Tuning a minibinder against a TetR-type protein

The surface this binder covers is a patch of short helices and connecting loops on an HTH tetR-type domain-containing protein from Actinomycetota. Hydrophobic side chains lie there beside charged and polar ones. The binder is a helical miniprotein of 66 residues.

Target sequence: MRLLDEGGLRALTLRSVAQQVGVAPASLYSRVESVDDLFDLALDTALADDPVMSESIRNADLSALMHAFFAHLTTHRWAGQVIGMRAPRGPAYLALSERMCVLLEQAGTPDPLGTAYRLSNLVIGASLTAPMAPDEKRVAIDPDQAPTYARLHATHHVSPREILSDGLTALLS

Starting binder sequence: SEELLREIESEEFDEAIESGEDDDEVERILLEAYFEFRAEGDPELVELAKRKYSVFYKAVKERAAQ

This is the structural model for those sequences.
Amino acid sequence: MRLLDEGGLRALTLRSVAQQVGVAPASLYSRVESVDDLFDLALDTALADDPVMSESIRNADLSALMHAFFAHLTTHRWAGQVIGMRAPRGPAYLALSERMCVLLEQAGTPDPLGTAYRLSNLVIGASLTAPMAPDEKRVAIDPDQAPTYARLHATHHVSPREILSDGLTALLS
Amino acid sequence: SEELLREIESEEFDEAIESGEDDDEVERILLEAYFEFRAEGDPELVELAKRKYSVFYKAVKERAAQ
């Protein structure tokens, strides 16, 4: 897991995924016919091995589930990129998607699948930009080029988790 | 990425896949090509990289069965 988290997508090799799954590389040769198979296996294993994700899929409300997914994607930076490349169909990702749809339908959401996509997009985007928050606070904005942005930036506290929470509230209201 | 394309299409690269002498380096090159071609948005190049990847996996599988 640590090699994939530090190396990003370019670290997703047969050997590194076999290490993540806890098997010899030879055990994967018959299971992996394409690079897409390898990425699906890596993503699904990481999701299945995340105890906070597993607990949240079973028992959390939607907001807590989305925060667990956000935490997962900030830990496994390559995972959000894999989701962006293709629709995942492994059992763990399907369980997450199913739980979201169930919770949205139970809440009477008019377009539960569309809302599930919007929530996923928000969480993936938030996980991508969260590491940049310290640079966003530190790097000055040229007020001659962006006077409004510079003014708002000067007094705004950038908190990725709070921004996510506010976004989830807006989408679910 | 023209250089990556030239490399993965070369006879030398095909020989490296079949020999198994440096599988880790071959796979790293294939991963690099796959992601560069996806970033360029060229589906023909992406399919080429995927095909080379599949040939690589088959060769590794066959050598492991020896």
């Amino acid at each position: 897991m640590r090699l994939l988290d530090e190396g990003g997508l370019r670290a997703l090799t047969l050997r590194s995924v076999a290490q993540q799954v806890g098997v010899a590389p030879a055990s994967l040769y018959s299971r992996v016919e394409s690079v897409d198979d390898l990425f699906d296996l890596a993503l699904d294993t990481a999701l299945a091995d995340d105890p906070v994700m597993s607990e949240s899929i079973r028992n959390a409300d939607l907001s807590a589930l989305m925060h667990a997914f956000f935490a997962h994607l900030t830990t496994h930076r390559w995972a959000g990129q894999v989701i962006g490349m293709r629709a995942p169909r492994g059992p763990a990702y399907l369980a997450l998607s199913e739980r979201m749809c169930v919770l949205l339908e139970q809440a009477g959401t008019p377009d539960p699948l569309g809302t599930a996509y919007r929530l996923s997009n928000l969480v993936i985007g938030a996980s991508l930009t969260a590491p940049m928050a310290p640079d966003e606070k530190r790097v000055a904005i040229d007020p001659d080029q962006a006077p409004t942005y510079a003014r708002l930036h000067a007094t705004h506290h950038v908190s990725p988790r709070e921004i996510l929470s506010d976004g989830l509230t807006a989408l679910l209201s | 990425s023209e250089e990556l394309l030239r490399e993965i299409e070369s006879e030398e690269f095909d020989e490296a896949i079949e020999s198994g002498e440096d599988d880790d380096e071959v796979e790293r090159i294939l991963l690099e090509a796959y992601f560069e071609f996806r970033a360029e948005g060229d589906p023909e190049l992406v399919e080429l990289a995927k095909r080379k990847y599949s040939v690589f996996y088959k060769a590794v599988k066959e050598r492991a069965a020896q």

Every structure and outcome here is a prediction, with no laboratory measurement of affinity behind it. Each round makes one substitution in the working design, meaning the best binder so far, and keeps it only if it comes out ahead.

Round 1 tries K61E in helix 4 of the binder, and the prediction comes out about level with the starting design. The substitution reverses a charge, but neither version has a reliable placement on the target, so there are no contacts to compare. K61 stays.

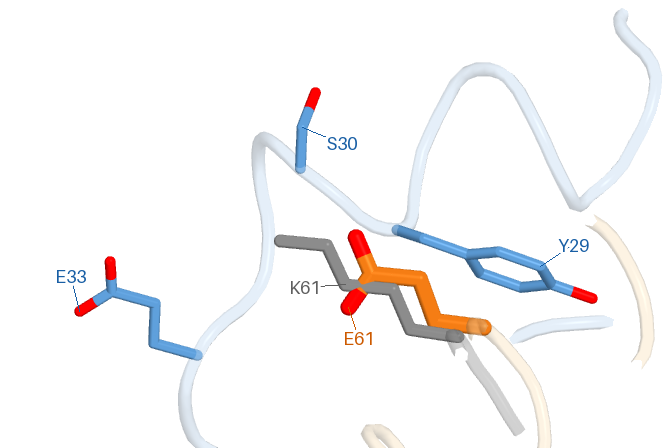
Binder substitution K61E, with the old side chain in gray, the new one in orange, and target residues Y29, S30 and E33 in blue. Only one of the repeated predictions is pictured each time, with dashes for its possible hydrogen bonds; a bond that most other predictions lack is treated as absent in the text.

In round 2, F35P in binder helix 3 comes out behind and is dropped. The binding mode is still uncertain. Proline lacks the backbone NH that a helical hydrogen bond needs, so a disturbed helix is a plausible cause.

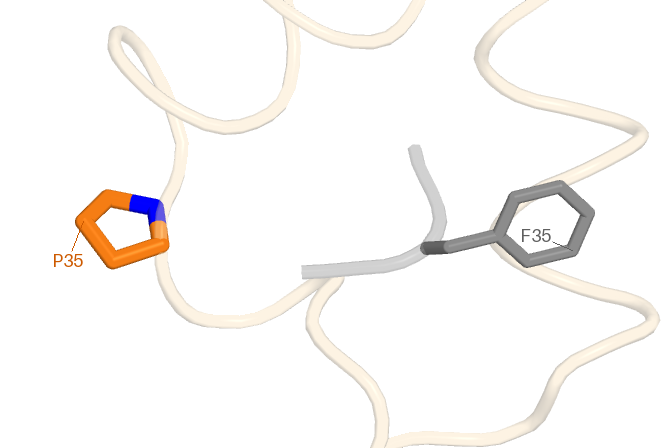
Binder substitution F35P, with the old binder laid onto the new pose.

Round 3 returns to binder helix 4 with K61M, which falls behind in the prediction. Methionine keeps much of lysine's length without its charge, but with no dependable model of either complex, contacts cannot explain the loss.

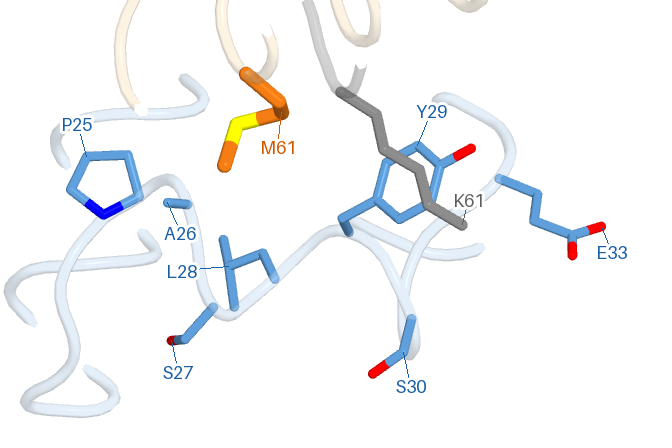
Binder substitution K61M beside target residues P25 through S30, and E33.

P43E, also in binder helix 4, finishes round 4 roughly even with the working design. Trading a rigid proline for a flexible, charged glutamate leaves the binder's placement unresolved, and the proline is retained.

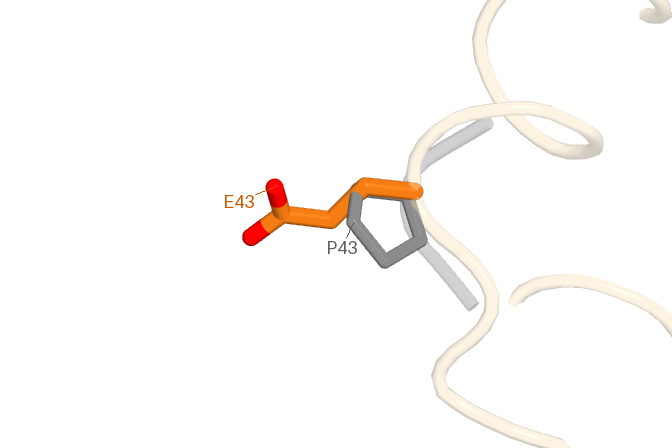
A close view of binder substitution P43E.

Round 5 puts E27Y into binder helix 3, and it comes out behind. An acidic side chain gives way to a bulky aromatic one, which may suit the position poorly, though neither version docks clearly enough to show why. E27 remains.

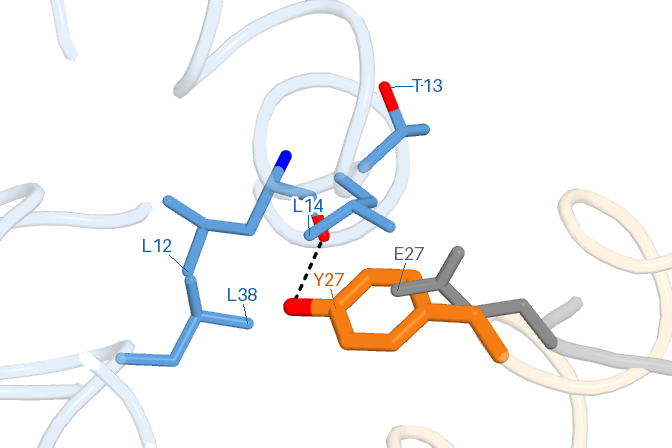
Binder substitution E27Y with target residues L12, T13, L14 and L38.

With Y57H in binder helix 4, round 6 ends about level. Histidine offers a smaller, polar ring, and the binder still has no settled orientation. Y57 stays, although a tie between two uncertain models says little about its importance.

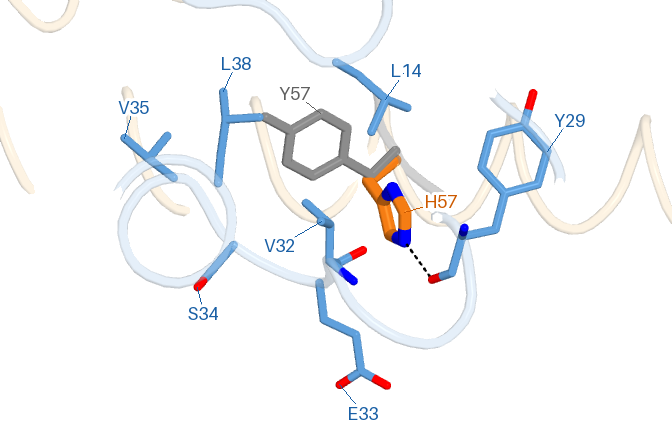
Binder substitution Y57H among target residues L14, Y29, V32 through V35, and L38.

Round 7 tests E15R in binder helix 2, and the prediction is essentially unchanged. The glutamate version has no trustworthy placement, and the new arginine finds no consistent partner on the target. The charge reversal is not kept.

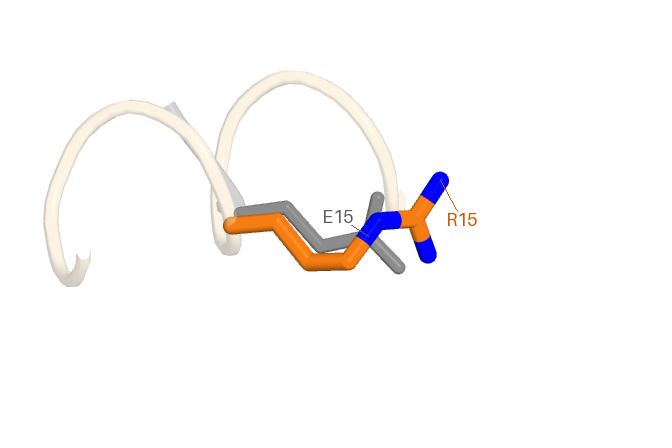
A close view of binder substitution E15R.

In round 8, Y53L in binder helix 4 comes out far ahead in the prediction. Where the tyrosine version has no reliable binding mode, the leucine version takes up a defined position, with binder L53 resting against target V35. A likely reading is that a compact aliphatic side chain fits against this valine, while the larger, hydroxyl-bearing ring keeps the surfaces from seating. Y53L joins the working design, whose contacts can now be read.

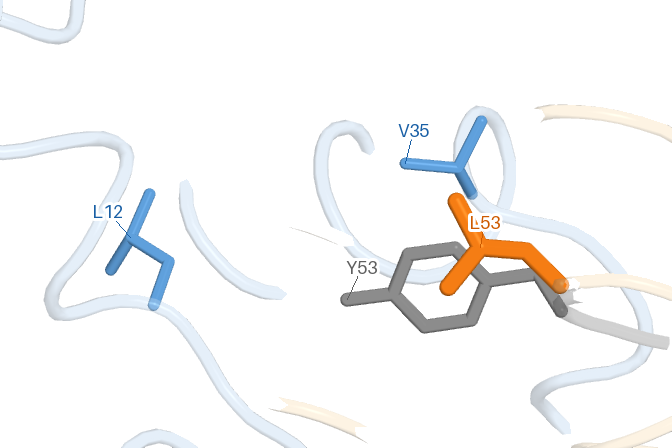
Binder substitution Y53L with target residues L12 and V35.

Round 9 tries A64E near the end of binder helix 4, and it comes out behind. Both alanine and glutamate touch target Y29, but elsewhere binder Y34 loses its contact with target M85. The longer, charged side chain may sit less comfortably against the ring and shift the binder. A64 is retained.

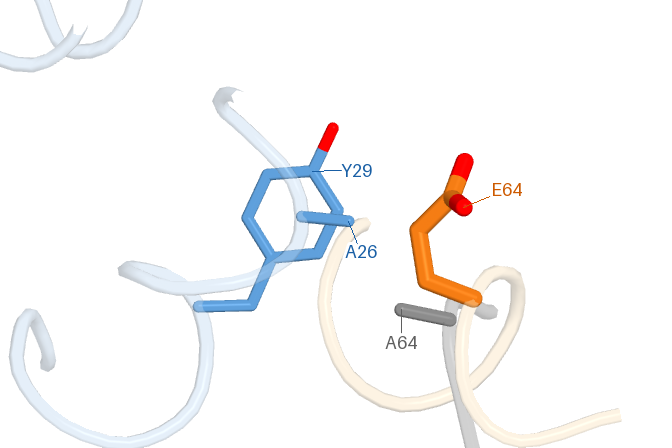
Binder substitution A64E near target residues A26 and Y29.

K50R, in binder helix 4, makes round 10 a near tie. Lysine lies against target V35 and forms a salt bridge with target D36, while arginine keeps only the salt bridge. This suggests that the positive charge matters more than the exact shape carrying it. The working design keeps K50.

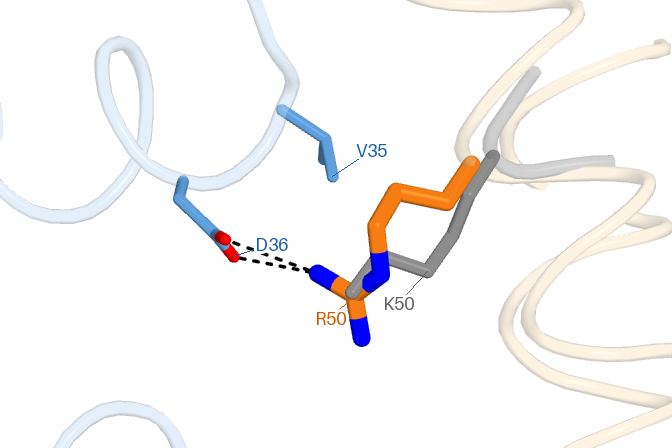
Binder substitution K50R with target residues V35 and D36.

Round 11 places E27W in binder helix 3, and the prediction puts it far behind. The glutamate nestles against target T13 and hydrogen bonds to the backbone of target L14. With tryptophan, the binder no longer has a dependable placement at all. A carboxylate can accept a hydrogen bond from a backbone NH, a role the large indole cannot fill. Together with the tyrosine result, this suggests that the spot suits a slim acceptor and has little room for a ring. E27 stays.

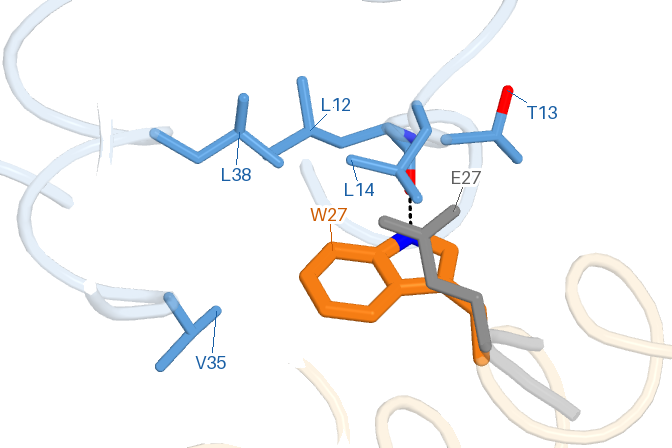
Binder substitution E27W with target residues L12, T13, L14, V35 and L38.

In round 12, V60A in binder helix 4 comes out neither ahead nor behind. Valine and alanine both reach target Y29, so valine's extra methyl groups appear to add little. V60 is left in place.

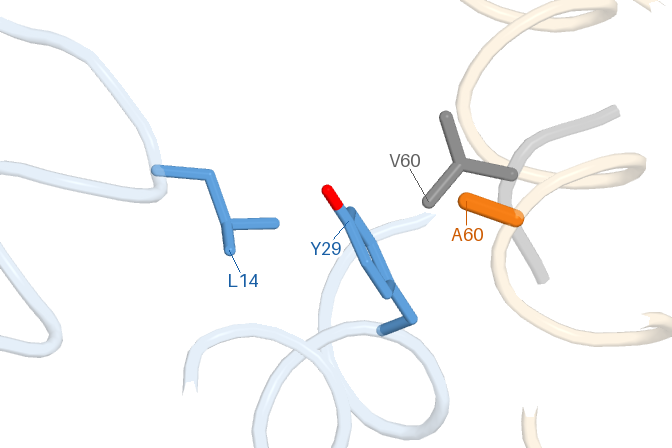
Binder substitution V60A near target residues L14 and Y29.

Round 13 tries Y57F in binder helix 4, with about the same predicted result as the working design. Either ring lies against target L14 and the target loop residues V32, E33 and S34. The ring therefore seems to do the packing, with little help from the hydroxyl. Tyrosine remains.

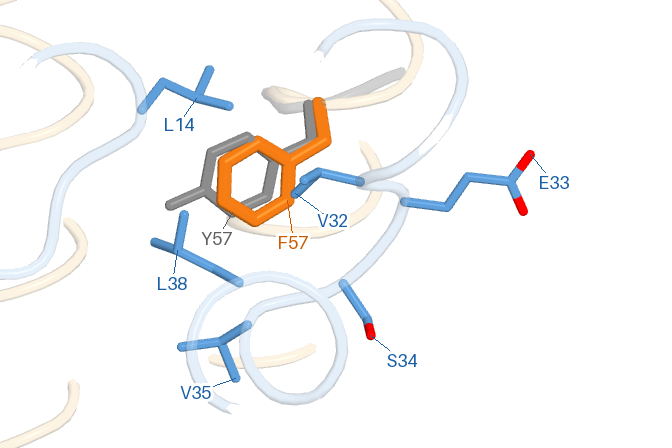
Binder substitution Y57F among target residues L14, V32 through V35, and L38.

F35I, in binder helix 3, comes out ahead in round 14. Phenylalanine touches target L9, R10 and F39, and isoleucine keeps L9 and R10 while binder L31 picks up F39. On helix 4, binder Y57 gains target V35 and L38 but leaves E33, and binder K61 loses both its contact with target S30 and its salt bridge to target E33.

The smaller side chain may let the helices settle into better hydrophobic packing, enough to outweigh those losses. Unlike the proline tried here earlier, isoleucine also preserves the helix's backbone hydrogen bonding. F35I is carried forward alongside Y53L.

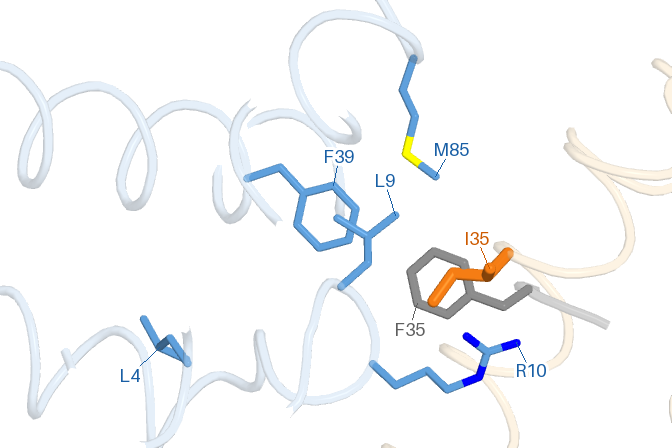
Binder substitution F35I with target residues L4, L9, R10, F39 and M85.

Round 15 makes R38A in binder helix 3, and it comes out ahead in the prediction. Arginine leans on target M85 and hydrogen bonds to its backbone, whereas alanine keeps only the packing. Binder Y57 meanwhile regains target E33 and gives up target L38. These contacts alone do not explain the gain. Possibly the cost of immobilizing a long, charged side chain and stripping away its water exceeds what the hydrogen bond returns. R38A enters the working design.

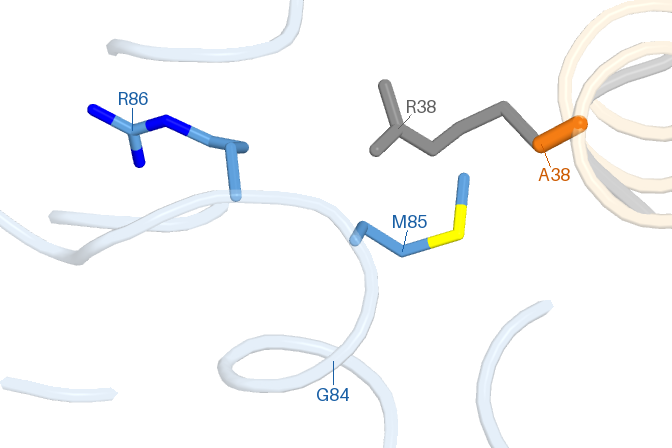
Binder substitution R38A beside target residues G84, M85 and R86.

In round 16, K61I in binder helix 4 comes out behind. Lysine contacts target Y29 and S30, while isoleucine contacts target L14 and Y29. Binder Y34 gains a hydrogen bond to target D36 and binder Y57 trades target E33 for L38, but binder V60 and A64 both come away from target Y29. The branched side chain may push the end of the helix off that ring. Since methionine also falls behind here and glutamate ties, the position may prefer a charged residue, though those earlier rounds lack a reliable structure. K61 stays.

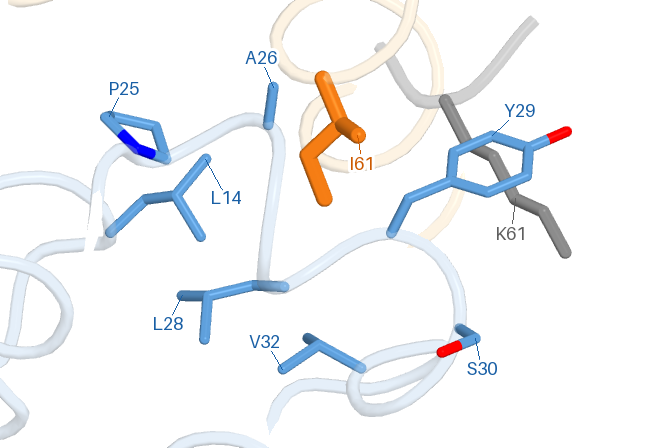
Binder substitution K61I with target residues including L14, Y29, S30 and V32.

The best design overall carries Y53L, F35I and R38A. It comes out far ahead of the starting binder in the prediction, and its interface is modelled with confidence.

Final binder sequence: SEELLREIESEEFDEAIESGEDDDEVERILLEAYIEFAAEGDPELVELAKRKLSVFYKAVKERAAQ

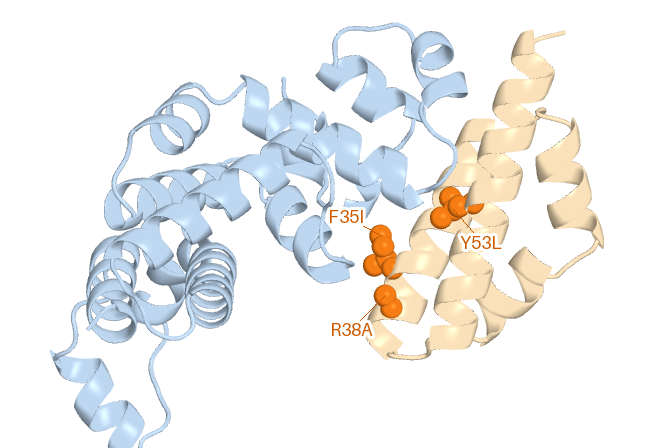
The whole final complex, with the target in pale blue, the binder in pale orange, and the side chains that differ from the start as orange spheres.

Against this target, the predictions favor two binder helices that present a hydrophobic center of carefully limited bulk. On helix 4, that means leucine at 53 against target V35 and an aromatic ring at 57, either tyrosine or phenylalanine, against target L14 and the loop from V32 to S34. On helix 3, it means isoleucine at 35 against target L9 and R10, and alanine at 38 against target M85. Binder L31 and Y34 complete the center around target F39, although no round tests them.

Around that center, the models favor polar partners: binder E27 for the backbone of target L14, and lysine or arginine at binder position 50 for target D36. Binder D24 and E32 form salt bridges with target R15 and R10 respectively, and binder S54 hydrogen bonds to the backbone of target E33, all likewise untested. Target Y29 is covered by binder K61 together with valine or alanine at 60 and alanine at 64.

The binder residues to avoid, by these predictions, are large aromatics at 27, tyrosine at 53, proline at 35, methionine or isoleucine at 61, and glutamate at 64. Every computed gain here comes from a smaller, nonpolar side chain, which suggests that this surface rewards a close fit more than added bulk.